# Varying a minibinder against an anti-sigma factor antagonist

The target is an anti-sigma factor antagonist.

Target sequence: MIVRPRNEATPRSGRNAMDMTTERKDGVLAASIGGRIDGTNSAEFEQAIRTAVQDDDRAVIVDLEQLSYISSAGLRAVLLTAKYLSNQGAKFALCSLTGPIREVFEVSGFDKIIAIHGSRADALADVTA

Starting binder sequence: MPGLSPEEREKVIQDLAKEMVKVVREEAGKSPEEAKEFFKIMEKFSPETKEAVKKEAAKERAERPQQ

Computed backbone of the complex, before any changes:
Amino acid sequence: MIVRPRNEATPRSGRNAMDMTTERKDGVLAASIGGRIDGTNSAEFEQAIRTAVQDDDRAVIVDLEQLSYISSAGLRAVLLTAKYLSNQGAKFALCSLTGPIREVFEVSGFDKIIAIHGSRADALADVTA
Amino acid sequence: MPGLSPEEREKVIQDLAKEMVKVVREEAGKSPEEAKEFFKIMEKFSPETKEAVKKEAAKERAERPQQ
């Protein structure tokens, strides 16, 4: 199994901390996001995904199991990430959203724009089909 | 199924609409080809969110008179 860089988050106070760990297999980048995404770090989320994606990646899965909060600025960052990946010809899916986080996505209508799966396995099956 | 209160749900939509007006304005400054994909994505949002974005954009225009 190929293991890529772990947490790349800047060591700052936990108030605005977001951590990301990545792994890649067969051209699929899986990013696990923990903590919070809000207006103070949403640009860092976008940049972290763009930095982790390689030209030959065919898909990106973002696993939100450990995400505790997302603001409207965070939703915007997810949207812009989806646009970026679409322009690169890569598939994009989210997975493992907790109930509160899932409701935020559903209320805003993001579930109609970005594939959301209950598990990483389901997301992987979708993007590799 | 517990979830967001009606007030929290409305706040999510309204806060997102404010963010989307900024993106719409930025994308409108691009060439039609560059903006086309974004506007296709915007059409997929719920009617509630699309209406909130339209109202927020109109409200901003009315509240910032030009000299």
């Amino acid at each position: 199994m190929i293991v890529r860089p772990r947490n790349e988050a800047t060591p700052r106070s936990g108030r605005n901390a977001m951590d990301m760990t990545t792994e890649r297999k067969d051209g699929v980048l899986a990013a696990s996001i923990g903590g919070r995404i809000d207006g103070t770090n949403s640009a860092e989320f976008e940049q972290a995904i763009r930095t982790a994606v390689q030209d030959d990646d065919r898909a990106v899965i973002v696993d939100l199991e450990q995400l505790s909060y997302i603001s409207s600025a965070g939703l915007r960052a997810v949207l812009l990430t989806a646009k970026y990946l679409s322009n690169q010809g890569a598939k994009f899916a989210l997975c493992s959203l907790t109930g509160p986080i899932r409701e935020v996505f559903e209320v805003s209508g993001f579930d109609k724009i970005i594939a959301i799966h209950g598990s990483r396995a389901d997301a992987l099956a979708d993007v590799t089909a | 199924m517990p979830g967001l209160s009606p007030e929290e749900r409305e706040k999510v939509i309204q806060d997102l609409a404010k963010e989307m007006v900024k993106v719409v304005r930025e994308e409108a400054g691009k060439s039609p080809e560059e903006a086309k994909e974004f506007f296709k994505i915007m059409e997929k949002f719920s009617p509630e969110t699309k209406e909130a974005v339209k109202k927020e954009a109109a409200k901003e225009r009315a509240e910032r008179p030009q000299q």

Every structure described here, and every effect on binding, comes from computation rather than experiment.

## 1. Position 26

What happens with tyrosine in place of Glu26, in the binder's first helix? The design performs about as well as the start in silico. Glu26 forms a salt bridge with the target's Arg76, whereas tyrosine finds no lasting partner, and the binder's Phe45 also loses touch with target Leu79. The bridge appears dispensable, but the starting design remains the best so far.

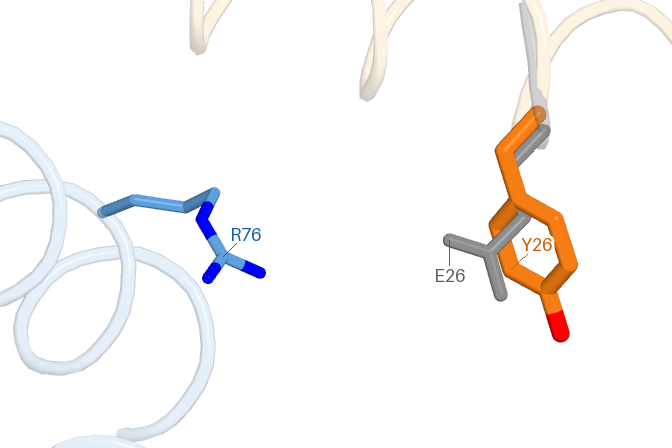
Tyrosine (new, orange) in place of Glu26 (old, gray), with target Arg76 (blue). In every panel, a dashed line is a polar contact in that particular model; a bond that most other predictions lack is treated as absent in the text.

## 2. Position 16

Does isoleucine in place of Leu16, also in the first helix, make a difference? Predicted binding is essentially unchanged, and leucine stays. Both side chains lie against the target's Leu75 and Phe110, with isoleucine touching Ser72 instead of Ser108. This hydrophobic patch seems to accept either branching pattern.

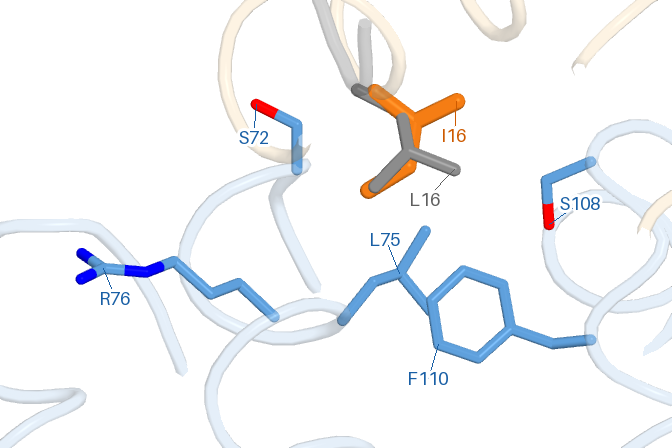
Isoleucine in place of Leu16, with target Ser72, Leu75, Arg76, Ser108 and Phe110.

## 3. Position 34

How about aspartate in place of Glu34, in the binder's second helix? The computed result is a tie, so glutamate remains. Glu34 only grazes the target's Lys83, while the shorter acid settles against it in a salt bridge. The binder's Phe38 gains contact with target Leu80, and its Phe45 loses target Leu79, with no evident net benefit.

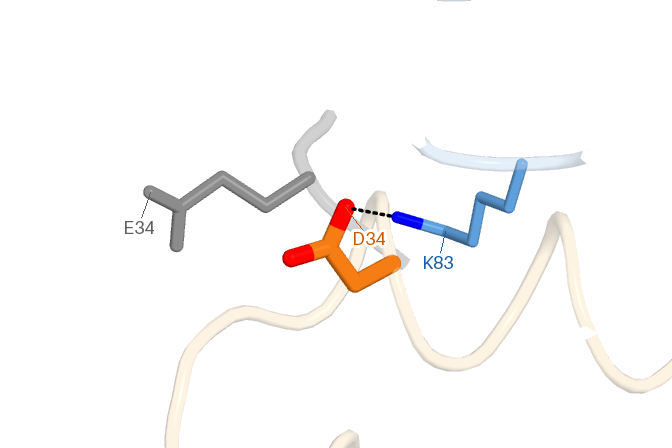
Aspartate in place of Glu34, with target Lys83.

## 4. Position 19

What follows from reversing a charge in the first helix, with arginine in place of Glu19? This is expected to hurt, and it is set aside. Both residues touch the target's Ser72, Ala73 and Arg76, and arginine adds a hydrogen bond to Ser72. A long, positive side chain beside the positive Arg76 plausibly costs more than that bond returns.

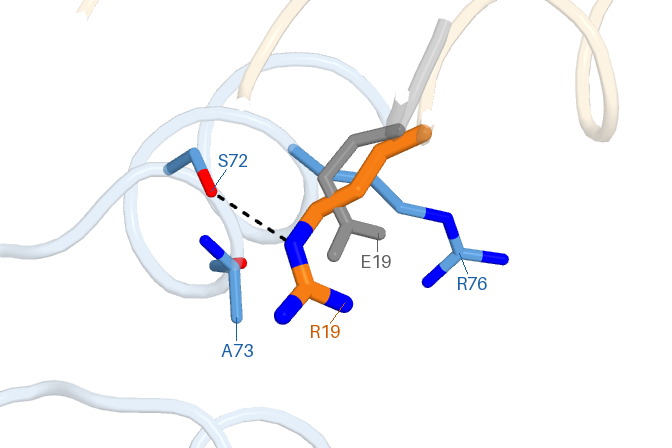
Arginine in place of Glu19, with target Ser72, Ala73 and Arg76.

## 5. Position 1

What does serine in place of Met1 do, in the binder's opening loop? It outperforms the start in silico and becomes the best design so far. Neither the hydrophobic methionine nor the small, polar serine makes steady contact with the target, so the contacts do not explain the gain.

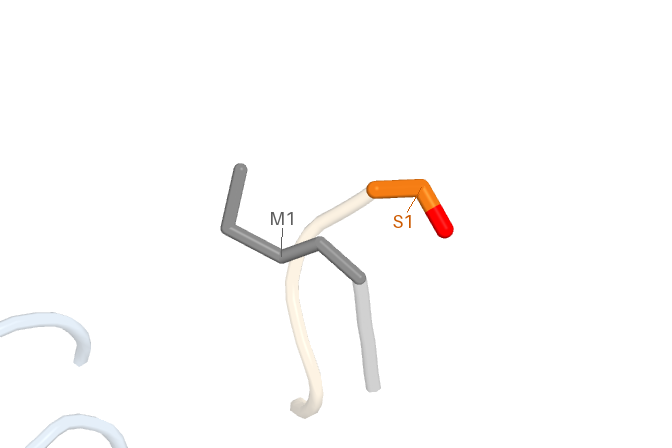
Serine in place of Met1, with no target residue near enough to draw.

## 6. Position 15

With Ser1 carried forward, how does valine in place of Asp15 fare in the first helix? The variant underperforms in silico and is dropped. Valine rests against the target's Ser72, which aspartate merely brushes, but a salt bridge now modelled between binder Glu19 and target Arg76 disappears. That loss need not be the cause, since valine is also a relatively poor helix former and presents a nonpolar group to a polar neighbor.

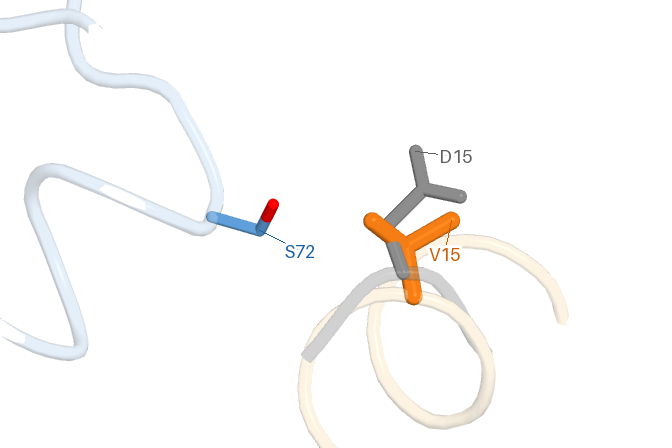
Valine in place of Asp15, with target Ser72.

## 7. Position 12

And phenylalanine in place of Val12, a turn earlier in that helix? The substitution is expected to help, and it joins Ser1 in the best design so far. Valine touches the target's Val107, whereas the ring reaches Ser71, Ser72, Leu75 and Val104.

Elsewhere, binder Leu16 gains target Ser72, binder Val23 gains target Leu80, and binder Phe45 loses target Gly109. The backbones of binder Ser46 and target Ser108 also form a hydrogen bond. The benefit could come from the ring's wider coverage or from these accompanying adjustments.

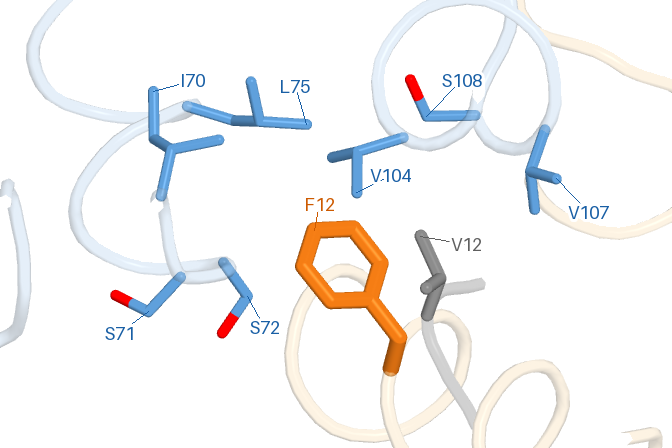
Phenylalanine in place of Val12, with target residues including Ser71, Ser72, Leu75, Val104 and Val107.

## 8. Position 49

What comes of lysine in place of Thr49, in the binder's third helix? In silico it underperforms by a wide margin, and it is not kept. Threonine hydrogen-bonds to the backbone of the target's Ser108; lysine leans on that residue and bonds to the backbone of Val107. Meanwhile, the binder's Ser46 loses its hydrogen bonds to both target backbones. Accommodating the long, charged chain probably disturbs this closely fitted loop.

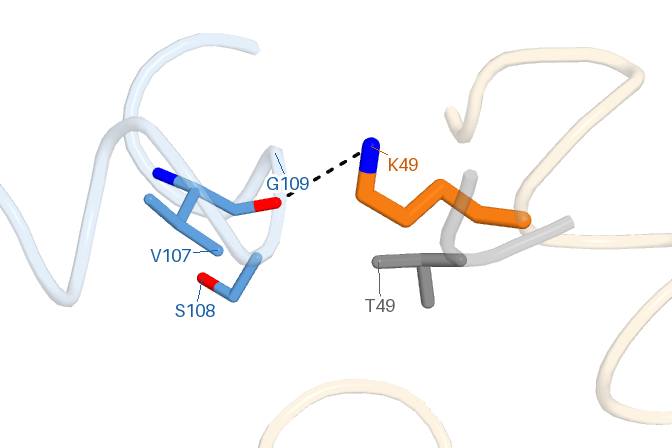
Lysine in place of Thr49, with target Val107, Ser108 and Gly109.

## 9. Position 45

What is the effect of tyrosine in place of Phe45, in the loop between the second and third helices? It is expected to hurt, so phenylalanine stays. Either ring meets the target's Phe110 and Ile113, but with tyrosine the binder's Ser46 loses a hydrogen bond to the backbone of target Ser108. The added hydroxyl may sit poorly in these nonpolar surroundings and nudge the loop.

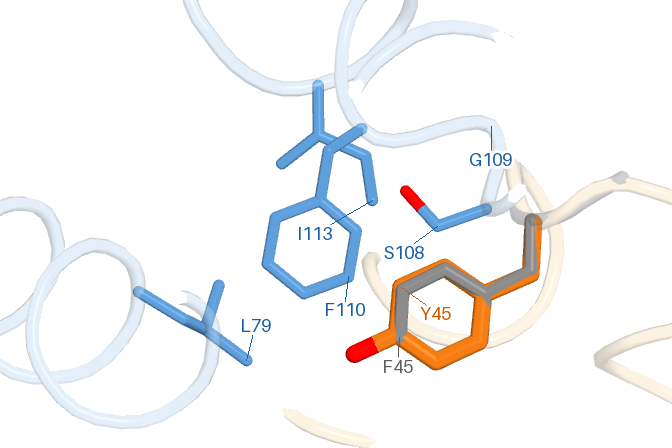
Tyrosine in place of Phe45, with target Leu79, Ser108, Gly109, Phe110 and Ile113.

## 10. Position 49

Back in the third helix, how does leucine in place of Thr49 compare? It outperforms the best design so far in silico and is carried forward. Leucine gives up threonine's hydrogen bond and simply nestles against the target's Ser108. The binder's Ser46 keeps its hydrogen bonds and now also rests on that serine, while binder Leu16 loses touch with it and binder Lys30 comes near the like-charged target Lys83. Taken with the lysine result, this suggests that preserving the Ser46 bonds matters more than a hydrogen bond from position 49.

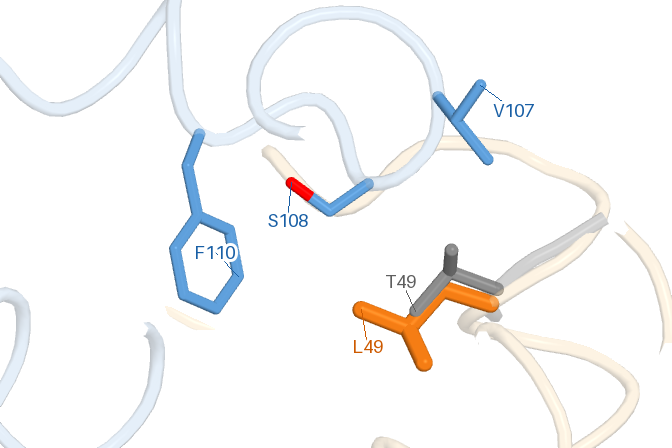
Leucine in place of Thr49, with target Val107, Ser108 and Phe110.

## 11. Position 19

What if the first helix carries alanine in place of Glu19? Little changes in predicted binding, and glutamate is retained. Glu19 touches the target's Ser72 and Ala73 and forms a salt bridge with Arg76, while alanine scarcely reaches Arg76. Binder Lys30 also moves away from target Lys83. Unless that separation masks a loss, the glutamate's contacts seem to contribute little.

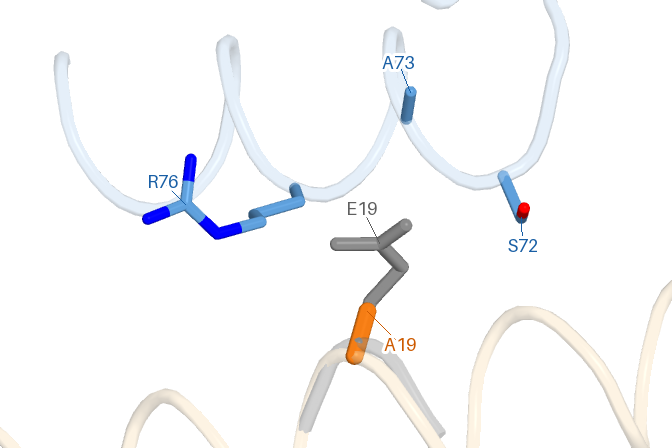
Alanine in place of Glu19, with target Ser72, Ala73 and Arg76.

## 12. Position 19

And with tryptophan in place of Glu19? This substitution is expected to hurt severely and is discarded. The ring gives up the salt bridge and the target's Ser72 and Ala73 to lie across Arg76, Leu79 and Leu80. Binder Met20 loses target Arg76 and Leu79, and binder Leu16 loses target Phe110. Since alanine is tolerated while arginine and tryptophan are not, bulk is a likely problem here, with the ring apparently displacing its neighbors.

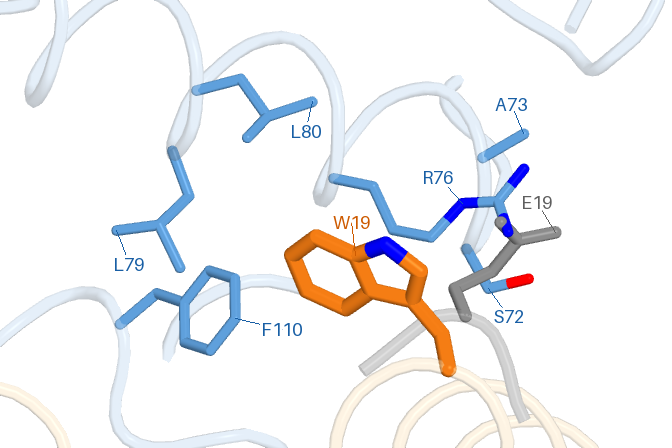
Tryptophan in place of Glu19, with target Ser72, Ala73, Arg76, Leu79, Leu80 and Phe110.

## 13. Position 37

Does glutamine in place of Glu37, in the second helix, alter the picture? The two designs come out level in silico, so Glu37 stays. The acid makes only glancing contact with the target's Asn87, whereas the neutral amide hydrogen-bonds to Asn87 and Lys83 and lies along the latter. Such bonds may do little more than replace those the same groups make with water.

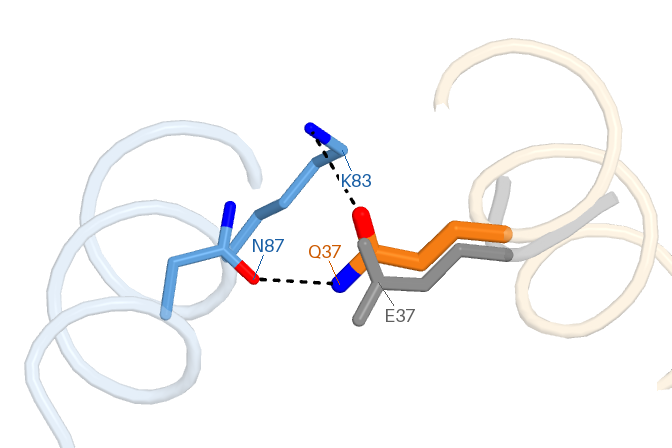
Glutamine in place of Glu37, with target Lys83 and Asn87.

## 14. Position 38

One residue along, what does proline in place of Phe38 do? The design underperforms in silico, and phenylalanine is kept. Its ring covers the target's Leu79 and Lys83, while proline holds no steady contact. Lost nonpolar packing and proline's tendency to disrupt a helix are both plausible causes, and this trial cannot separate them.

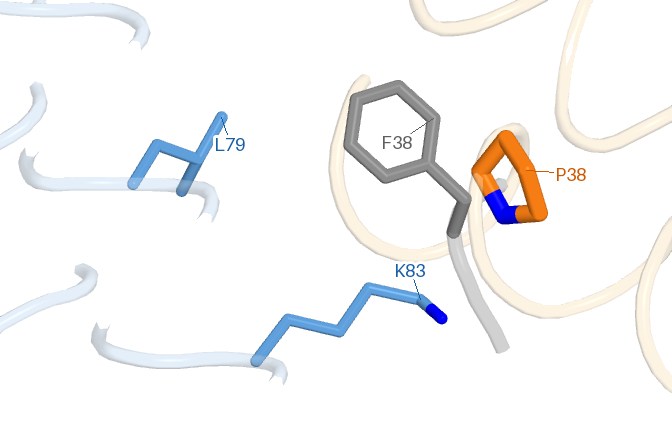
Proline in place of Phe38, with target Leu79 and Lys83.

## 15. Position 44

How does tyrosine in place of Lys44 fare, at the end of the second helix? It is expected neither to help nor to hurt, and it is not adopted. Both side chains rest on the target's Ile113, suggesting that lysine's hydrocarbon stem serves as well as a ring. A salt bridge also appears between binder Glu34 and target Lys83, without evident reward.

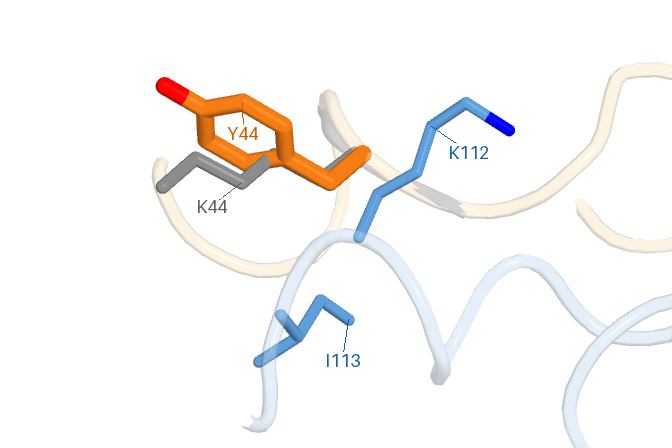
Tyrosine in place of Lys44, with target Lys112 and Ile113.

## 16. Position 9

What about threonine in place of Arg9, early in the first helix? Computed binding holds steady, and arginine stays. Arg9 pairs with the target's Glu103 in the starting design, but in the best design so far it only contacts Val107, as threonine does. The bridge from binder Glu34 to target Lys83 appears again. A positive charge seems unnecessary at position 9.

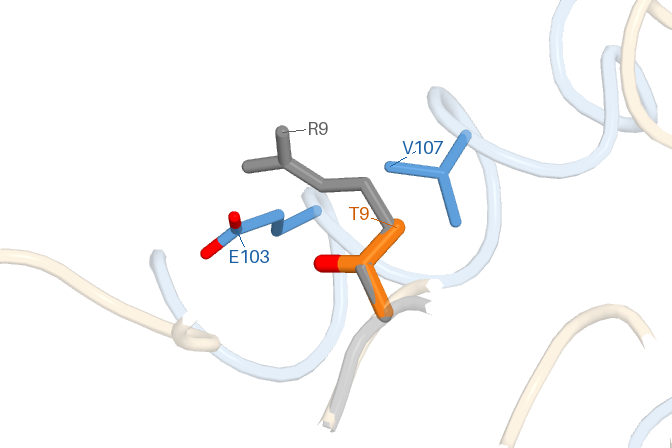
Threonine in place of Arg9, with target Glu103 and Val107.

## 17. Position 12

What happens with valine in place of Phe12, restoring the starting residue? The outcome is about even in silico, and phenylalanine remains. The ring's contacts with the target's Ser71, Ser72, Leu75 and Val104 give way to light touches on Leu75, Val104 and Val107, and binder Lys30 parts from target Lys83. The earlier gain is thus not simply undone. The binder now carries Leu49, so context may matter, but the contacts do not settle the question.

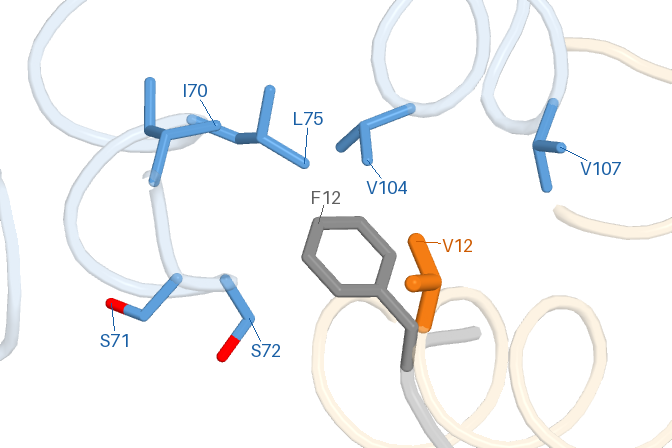
Valine in place of Phe12, with target Ile70, Ser71, Ser72, Leu75, Val104 and Val107.

## 18. Position 22

Farther along the first helix, what does tryptophan in place of Lys22 bring? No appreciable change is predicted, so lysine is kept. The ring lies against the target's Arg76, which lysine hardly reaches, but binder Glu26 loses its salt bridge to that arginine. Binder Lys30 also draws away from target Lys83. These changes may cancel, or each may be minor.

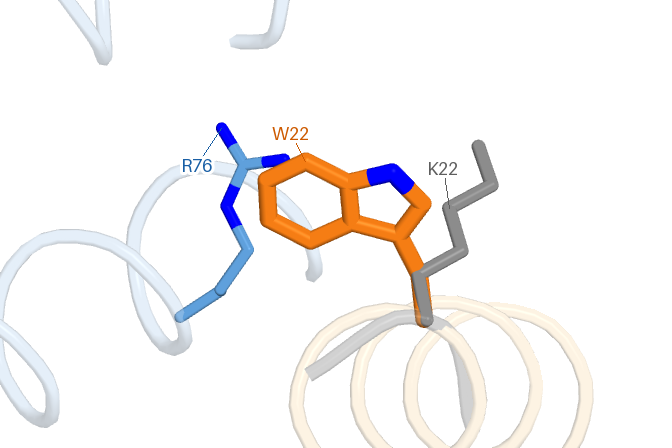
Tryptophan in place of Lys22, with target Arg76.

## 19. Position 12

How does the first helix take glutamine in place of Phe12? The variant roughly matches the best design so far in silico and is not adopted. Of the ring's partners on the target, glutamine retains only Val104. The target's Lys83 gains a salt bridge with binder Glu34 and is no longer close to binder Lys30, which may compensate. As with valine, the ring appears optional in this setting.

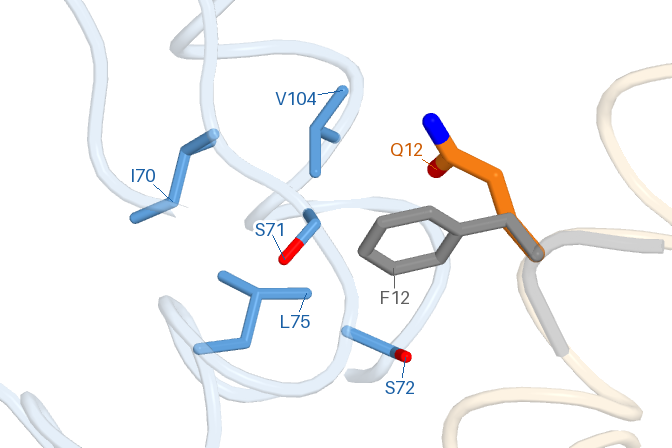
Glutamine in place of Phe12, with target Ile70, Ser71, Ser72, Leu75 and Val104.

## What the predictions favor

The best design overall has serine in place of Met1, phenylalanine in place of Val12 and leucine in place of Thr49. It far outperforms the start in silico, and its interface is predicted with confidence.

Final binder sequence: SPGLSPEEREKFIQDLAKEMVKVVREEAGKSPEEAKEFFKIMEKFSPELKEAVKKEAAKERAERPQQ

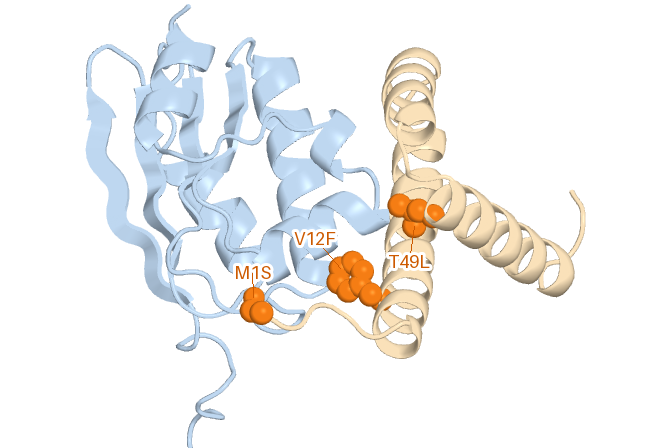
The whole final complex, with the target pale blue, the binder pale orange and side chains that differ from the start as orange spheres.

The predictions favor a binder that covers the target's nonpolar Leu75, Leu79, Leu80, Val104, Val107, Phe110 and Ile113. The binder's first helix supplies Phe12, Ile13, Leu16, Met20 and Val23, while its second helix and the following loop supply Phe38, Ile41 and Phe45. Of those varied, position 16 accepts leucine or isoleucine, and phenylalanine is preferred to proline at 38 and to tyrosine at 45. Phenylalanine at 12 is favored when introduced, although valine and glutamine do about as well once Leu49 is present.

The models also favor keeping the hydrogen bonds from binder Ser46 to the target backbone at Val107 and Ser108, with leucine nearby at binder position 49. Serine is preferred to methionine at position 1, for reasons the contacts do not reveal.

The choices most clearly disfavored are lysine at 49 and tryptophan at 19, followed by arginine at 19, valine at 15, proline at 38 and tyrosine at 45. Glutamate or alanine suits position 19. Adding or removing individual polar contacts with the target's Arg76, Lys83 and Asn87 generally does little for predicted binding, which appears to depend more on leaving the nonpolar packing and the Ser46 loop undisturbed.